Target, a phosphocarrier protein from Thermodesulfobacteriota: MGLTALTDQVTEIEQEFVVPNKLGFHARVAAQIVKTASRFRSDVRLIKDETSVNGKSILDVLSLECPQGTTVKVITRGDDAEDALKAVAELFQSKFGES

Starting binder, a nanobody numbered sequentially along its chain: QVQLQESGGGLVQAGGSLRLSCAASGSSISIYSAGWYRQAPGKQRELVAAISSDGRTKYANSVKGRFTISRDNAANTVYLQMNSLKPEDTAVYYCNVWGDGIDGEFVEYWGQGTQVTVSS

Predicted starting complex, target first:
């Protein structure tokens, strides 16, 4: 995916991450993801295998059940999709502030 | 400042029912979301059910239709009603609660767990 590929004036981009932290997507991490994603107008979706959930819903993120080592795809769609994806990527890079 | 204590576990025959309770002390949990997790020997802890502070619920697919999470804020307690139990439900069940604390920092509290054993 290049910098941006516009379809119907809407940007959609994606990136895969490996869940880096020992506890995976427990409530604190889910809350960080939701708070971060909710700063943006873009839709944010998290995908594990074929299950897709709303990245702006803490219960949905928890329900994805992502232990350490799980591969999760993040898809953002909207005017600020690039900024939203960058912000979420930073959470993975920092291991959500945990070991 | 919240302590959680699970109770209601035990040995039950397949097809039976149990009701787990998670009693909170120290502070009210009415502003927090709550969940039940379980962990079988040799497996990772998995979410069973969650309930938000505003009453929305989510369930693991393996328990939908059989388990019901609920809360009683006046009693400072979260419940898990488990019906039609199967041997695969055998695990230690943990309660937790989470949300934003008074100072705005995220908090998450865990109980010590209660054993549920379902015999065939």
């Amino acid at each position: 995916m290049g910098l941006t590929a516009l379809t119907d004036q809407v940007t959609e981009i994606e990136q895969e991450f490996v869940v880096p932290n020992k506890l995976g997507f427990h409530a604190r991490v889910a809350a960080q993801i939701v708070k971060t994603a909710s700063r943006f107008r873009s839709d944010v979706r998290l995908i594990k295998d074929e299950t897709s959930v709303n990245g702006k819903s803490i219960l949905d993120v928890l329900s994805l059940e992502c232990p350490q080592g799980t591969t999760v795809k993040v898809i953002t769609r909207g005017d600020d999709a690039e900024d939203a994806l960058k912000a979420v990527a930073e959470l993975f890079q920092s291991k959500f502030g945990e070991s | 400042q919240v302590q959680l204590q699970e109770s209601g576990g035990g040995l039950v025959q397949a097809g039976g029912s149990l009701r787990l309770s998670c009693a909170a002390s120290g502070s009210s949990i009415s502003i927090y979301s709550a969940g039940w997790y379980r962990q079988a020997p040799g497996k990772q802890r998995e979410l069973v059910a969650a309930i938000s502070s505003d009453g929305r619920t989510k369930y693991a697919n393996s328990v939908k239709g059989r388990f019901t999470i609920s809360r009683d804020n006046a009693a400072n307690t979260v419940y898990l009603q488990m019906n039609s139990l199967k041997p695969e439900d055998t695990a230690v069940y943990y309660c937790n609660v989470w949300g934003d604390g008074i100072d705005g920092e995220f908090v998450e509290y865990w109980g010590q767990g209660t054993q549920v054993t379902v015999s065939s």

The target site combines helical residues A27, R28, A31, I58, L59, L62 and S63 with loop residues including L23, H26, E65, P67 and Q68. The nanobody starts with CDR2 against target L59, CDR3 around target H26 to A31, and its framework against target L62 and P67. Every structure here is a prediction, and every binding outcome is inferred from those structures without any measurement.

The first mutant carries K58V in CDR2, where the lysine lies against target L59 and forms a salt bridge with target D60. The swap is predicted to boost binding and gives the new working design. Valine touches target L59 and S63, while binder R56 takes over the bridge to D60 and binder D100 loses its bridge to target K35. A compact nonpolar group probably suits the leucine surface better.

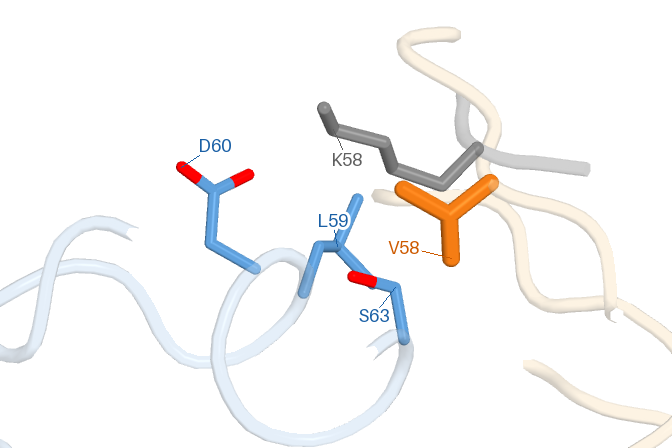
K58V near target L59, D60 and S63, with the old side chain gray, the new one orange and target residues blue. Dashes in these pictures mark polar contacts in a single prediction; the text goes by what most predictions agree on, which may be fewer bonds.

S52D, R56I and V58T come together in CDR2. All three original residues meet target L59, S52 only faintly; R56 also bonds to target S57 and D60, and V58 touches target S63. The modelled interaction gets weaker. The replacements all contact L59, but the links to S57, D60 and S63 disappear, which may explain the decline.

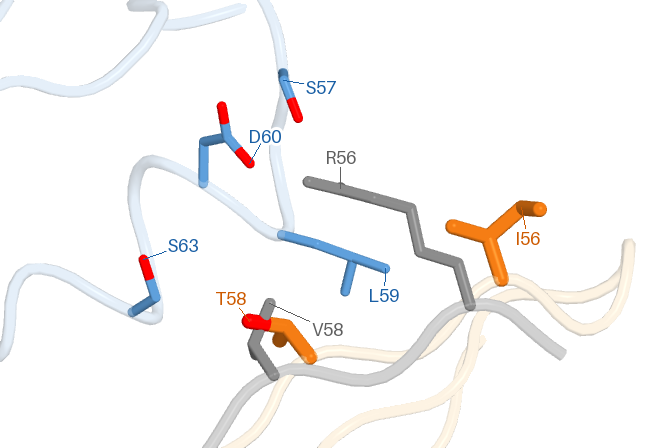
R56I and V58T beside target S57, L59, D60 and S63.

S52E changes the serine that grazes target L59, and G101D a CDR3 residue with no lasting target contact. This pair comes out ahead in the prediction and joins the working design. E52 rests against L59, while D101 stays unengaged. Glutamate's longer carbon stem may help cover the leucine, though neither swap is tested alone.

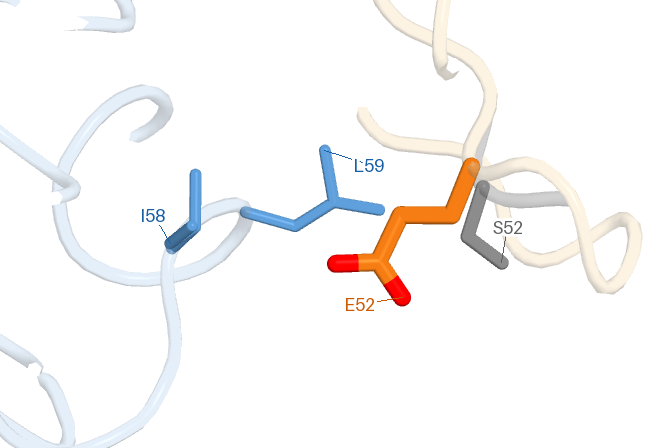
S52E beside target I58 and L59.

V58A shortens the side chain touching target L59 and S63. It is predicted to be very damaging. Alanine keeps L59 but loses S63, and binder E108 drops its hydrogen bond to the backbone of target R28. Valine's methyl branches seem to fill space that helps seat the whole binder.

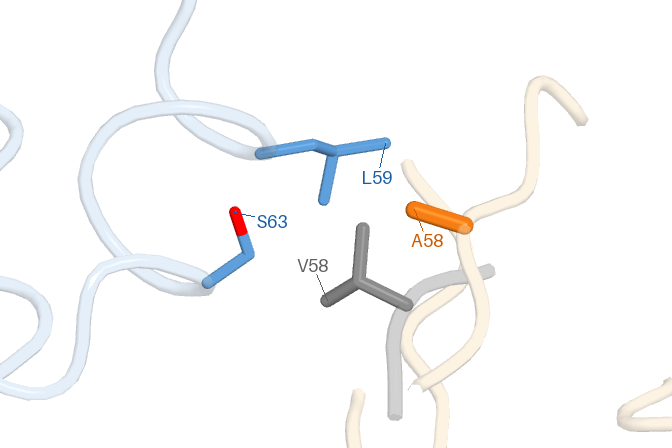
V58A near target L59 and S63.

The next mutant combines R56K, at an arginine now only brushing target S57 and L59, with V58L, at the valine against target L59 and S63. It is less likely to bind, by the model. K56 meets L59, and L58 adds target L62 to valine's contacts. Added reach evidently does not guarantee a better fit, and the contacts leave the loss unexplained.

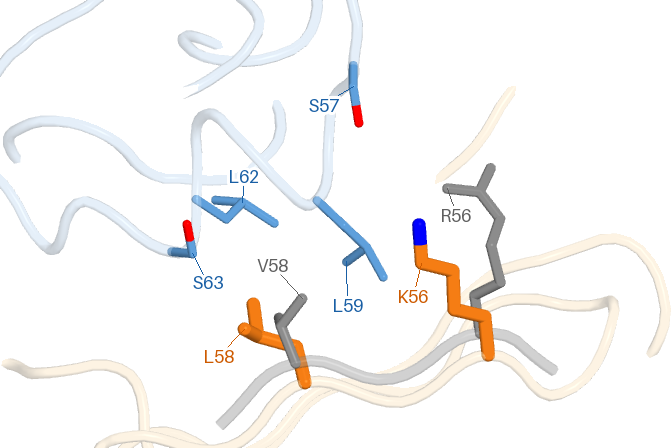
V58L and R56K with target S57, L59, L62 and S63.

V58M is paired with F106I in CDR3, where phenylalanine covers target A27, R28 and A31. The modelled interaction gets much weaker. M58 keeps valine's contacts with target L59 and S63, but I106 leaves A27 and shifts toward target Q32 and K35. A flat ring may suit the shallow surface formed by the alanines, although methionine could share the blame.

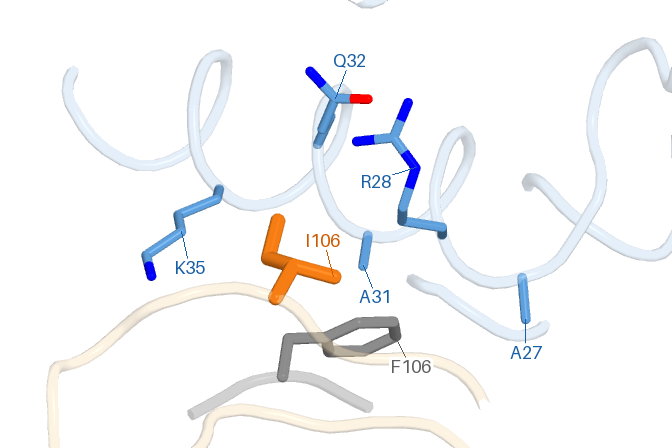
F106I beside target A27, R28, A31, Q32 and K35.

I31D puts a charge into CDR1, at an isoleucine without steady target contact. Predicted binding is essentially unchanged, and the swap is not kept. Aspartate is just as detached, so this position appears to lie outside the interface.

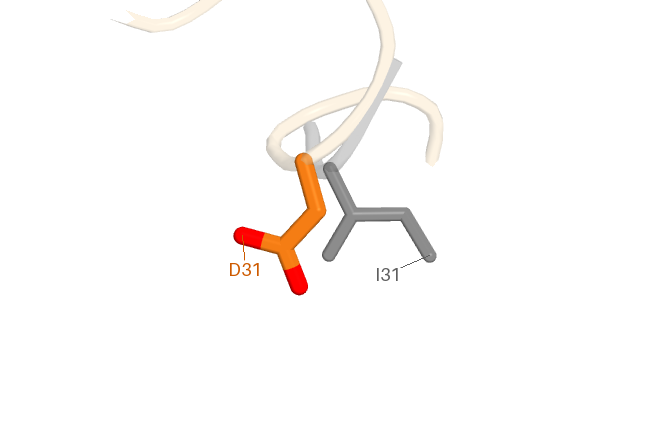
I31D, with no target residue close enough to draw.

T57V, F106Y and E108H arrive together. Binder T57 skims target L59, F106 covers target A27, R28 and A31, and E108 hydrogen-bonds to target H26 and the backbone of A27 and R28. The mutant falls far behind in the prediction, with no reliable bound arrangement. One plausible cause is losing the carboxylate, a group well suited to backbone NH groups at the start of a helix.

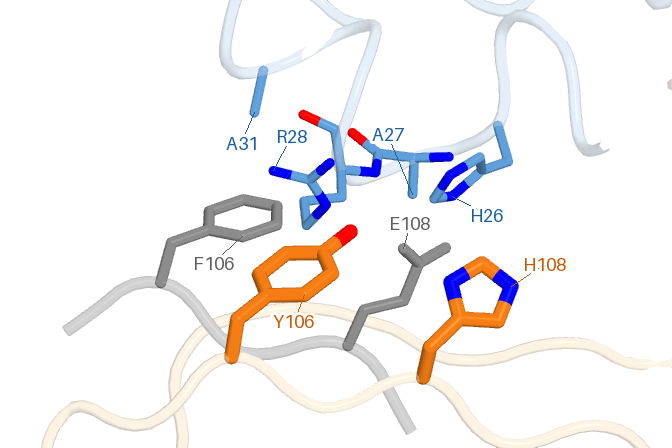
F106Y and E108H with target H26, A27, R28 and A31.

E52D and V58I alter residues lying against target L59, and F106W enlarges the ring over target A27, R28 and A31. Together they are predicted to diminish binding. All three keep their contacts, and I58 adds target L62, but binder E108 loses hold of target H26 and A27. The bulkier tryptophan may displace the nearby glutamate, though it is not tested alone.

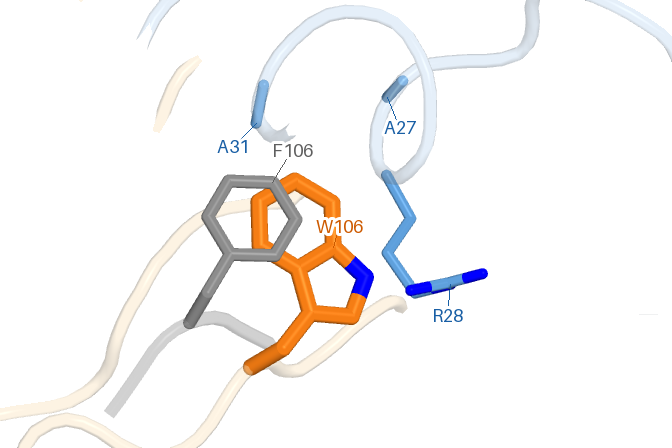
F106W over target A27, R28 and A31.

E52L replaces the glutamate on target L59, while W98Y replaces the CDR3 tryptophan spanning target A27, I58, L59 and L62. By the model, this mutant is far less likely to bind, and its position on the target is uncertain. Tyrosine's smaller ring may fail to span that nonpolar patch, but the effect of L52 cannot be separated.

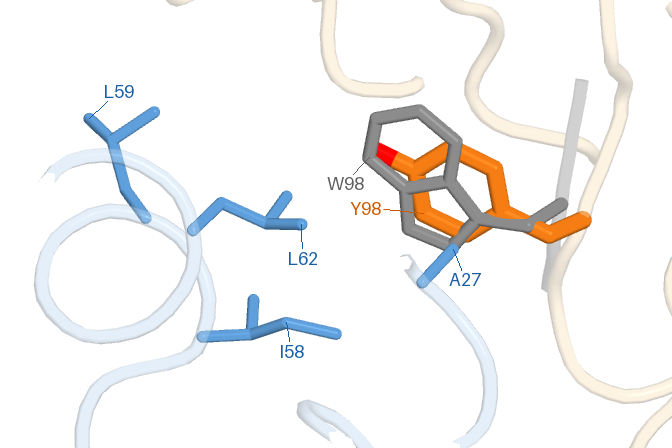
W98Y near target A27, I58, L59 and L62.

R56Y, V58K and E108F change, respectively, a light contact with target S57 and L59, the valine on target L59 and S63, and the hydrogen bonds around target H26. The combination is predicted to be severely damaging and yields no trustworthy complex. It restores the less favored lysine and removes the carboxylate, and either could contribute.

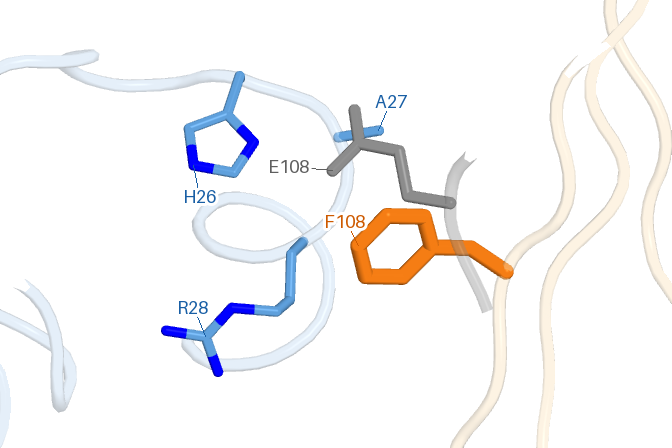
E108F beside target H26, A27 and R28.

Another mutant joins I31D, away from the target, to E52S and V58Y, whose original side chains meet target L59 and, for valine, S63. It comes out behind in the prediction. S52 still touches L59, whereas Y58 leaves it and hydrogen-bonds to target E65 and the S63 backbone. These polar gains may not repay the lost cover over the leucine.

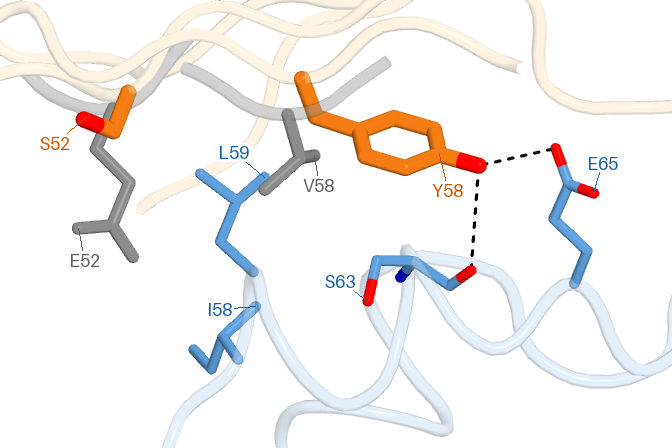
V58Y and E52S with target I58, L59, S63 and E65.

D103S removes a CDR3 charge that has no regular partner on the target. It is predicted to be tolerated, with no clear gain, and the working design stays as it is. Serine also makes no steady contact, which likely explains the indifference, although framework Q44 gains a hydrogen bond to the backbone of target Q68.

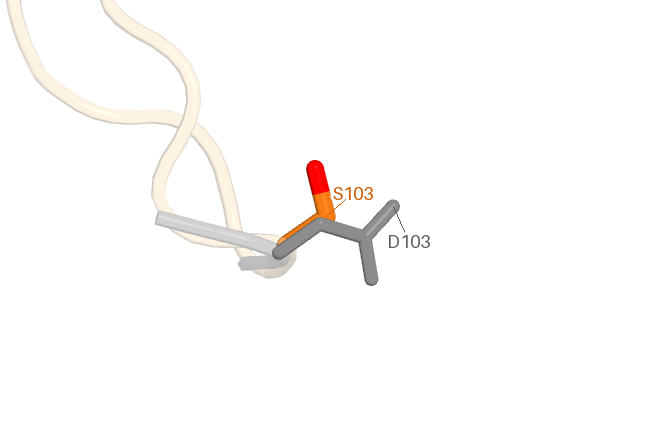
D103S, with no target residue within drawing range.

R56T accompanies E108F, changing the arginine that grazes target S57 and L59 and the glutamate bonded to target H26, A27 and R28. Predicted binding drops sharply, and the model cannot place the binder with confidence. Phenylalanine cannot accept glutamate's hydrogen bonds, making it the likelier culprit.

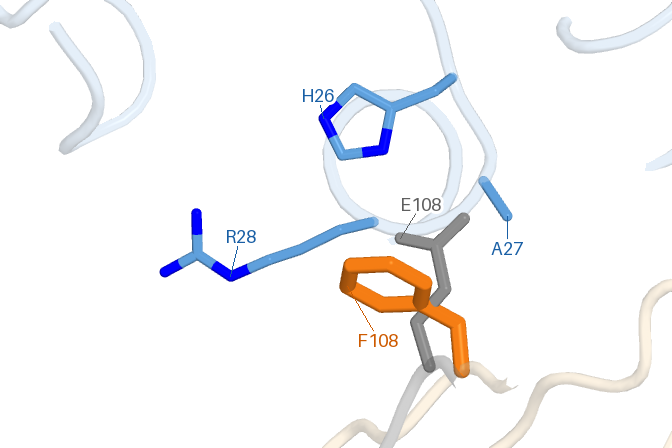
E108F near target H26, A27 and R28.

A50L and R56G change CDR2 residues at the fringe of target L59, alongside E108H at the glutamate holding target H26, A27 and R28. The modelled interaction becomes far weaker, with no dependable binding geometry. Histidine is probably a poor substitute for the carboxylate, though crowding by leucine or flexibility from glycine may also matter.

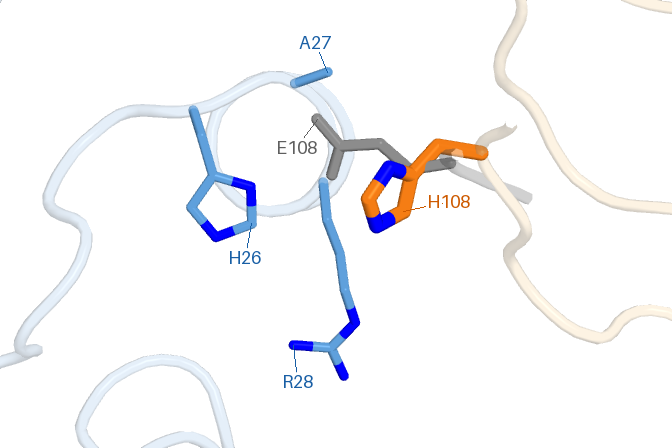
E108H next to target H26, A27 and R28.

R56F, W98R and F106V replace the arginine skimming target S57 and L59 and the CDR3 rings covering target A27, R28, A31, I58, L59 and L62. This mutant is much less likely to bind, by the model, which finds no convincing placement. Putting a charge against the nonpolar patch while shrinking the neighboring side chain plausibly undermines the interface's core.

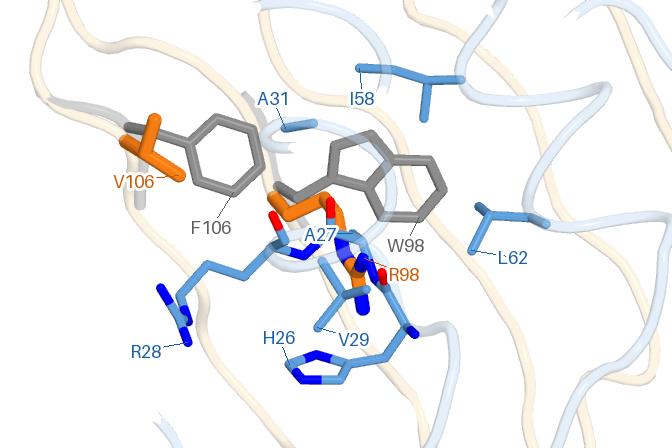
W98R and F106V, laid onto the earlier design's pose, near target H26, A27, R28, A31, I58 and L62.

D54S and I102R change binder residues with no lasting target contact, and E108D shortens the glutamate bonded to target H26, A27 and R28. The set is predicted to diminish binding. S54 and R102 remain unengaged, and D108 only brushes H26 and R28. Aspartate keeps the charge but appears too short to make the hydrogen bonds.

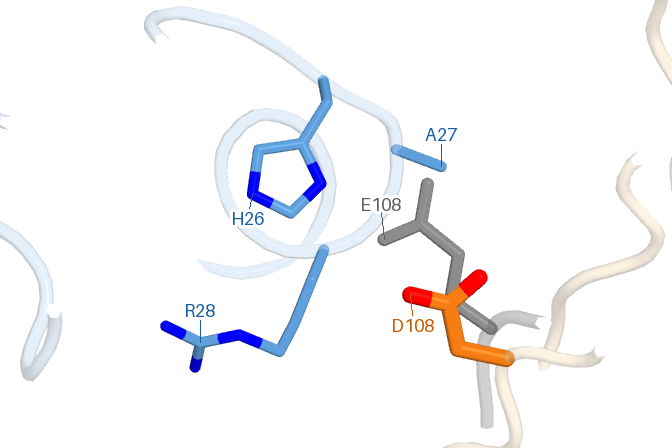
E108D beside target H26, A27 and R28.

E52Y and V58L change the cover over target L59 and S63, while F106V removes the ring from target A27, R28 and A31. The mutant ends up far behind in the prediction, and its docking is unresolved. V58L previously featured in a milder loss, so suspicion falls on bulky Y52 or undersized V106.

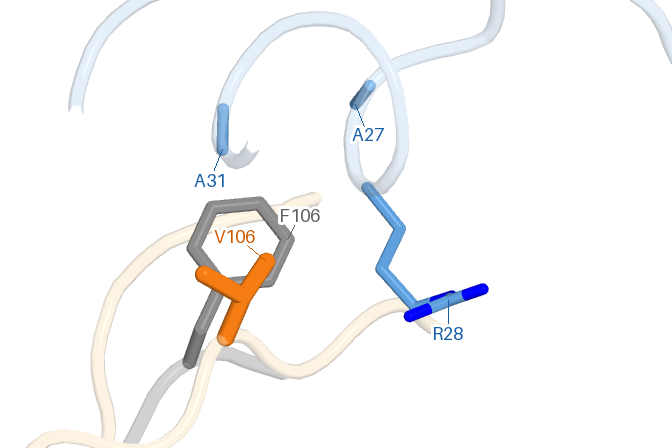
F106V, laid onto the earlier design's pose, by target A27, R28 and A31.

I31D and D103S, both at positions without steady target contact, are combined with A50V, where alanine only just reaches target L59. This mutant is predicted to be advantageous and becomes the working design. V50 sits against target L59 and L62, and framework R45 gains contact with target L23. Since the other swaps were each neutral alone, valine filling a nonpolar gap is the likeliest explanation, although it is never isolated.

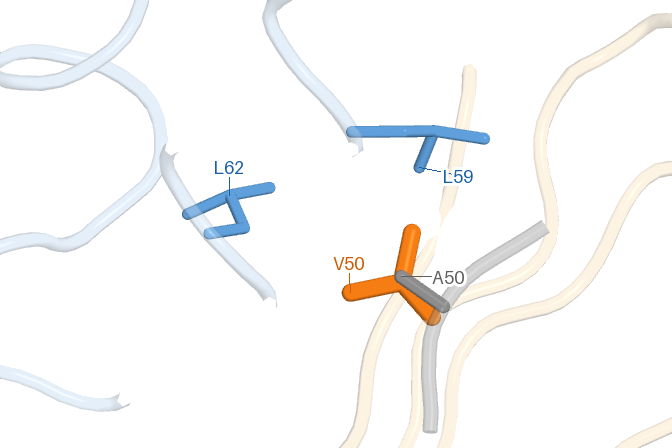
A50V against target L59 and L62.

The best design overall carries I31D, A50V, S52E, K58V, G101D and D103S. It is predicted to bind far better than the starting nanobody, with a confidently modelled interface.

Final sequence: QVQLQESGGGLVQAGGSLRLSCAASGSSISDYSAGWYRQAPGKQRELVAVIESDGRTVYANSVKGRFTISRDNAANTVYLQMNSLKPEDTAVYYCNVWGDDISGEFVEYWGQGTQVTVSS

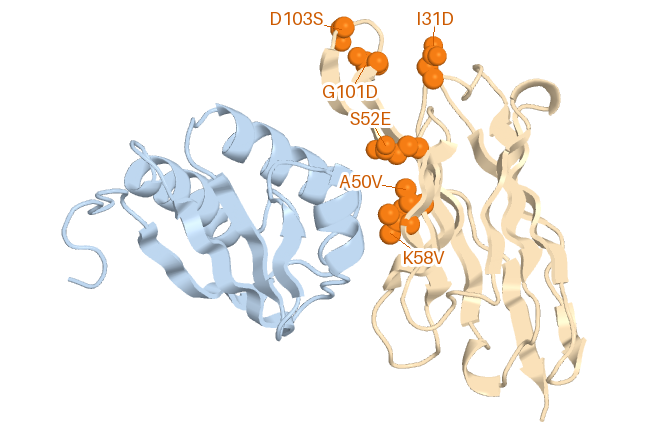
The final complex, with the target pale blue, the binder pale orange and side chains that differ from the start as orange spheres.

The predictions favor compact nonpolar cover over target L59, L62 and S63, supplied by binder V50 and V58 with E52 alongside. They favor binder W98 across target A27, I58 and L62, and F106 over target A27, R28 and A31. They also favor a full-length glutamate at binder 108, reaching target H26 and the backbone of A27 and R28. Framework Y37 and W110 flank target H26, while binder positions 31 and 103 accept the polar swaps tried.

The clearest change to avoid is shrinking binder V58 to alanine. Larger residues there, and every replacement of binder W98, F106 or E108, also accompany weaker predicted binding, though always together with other swaps.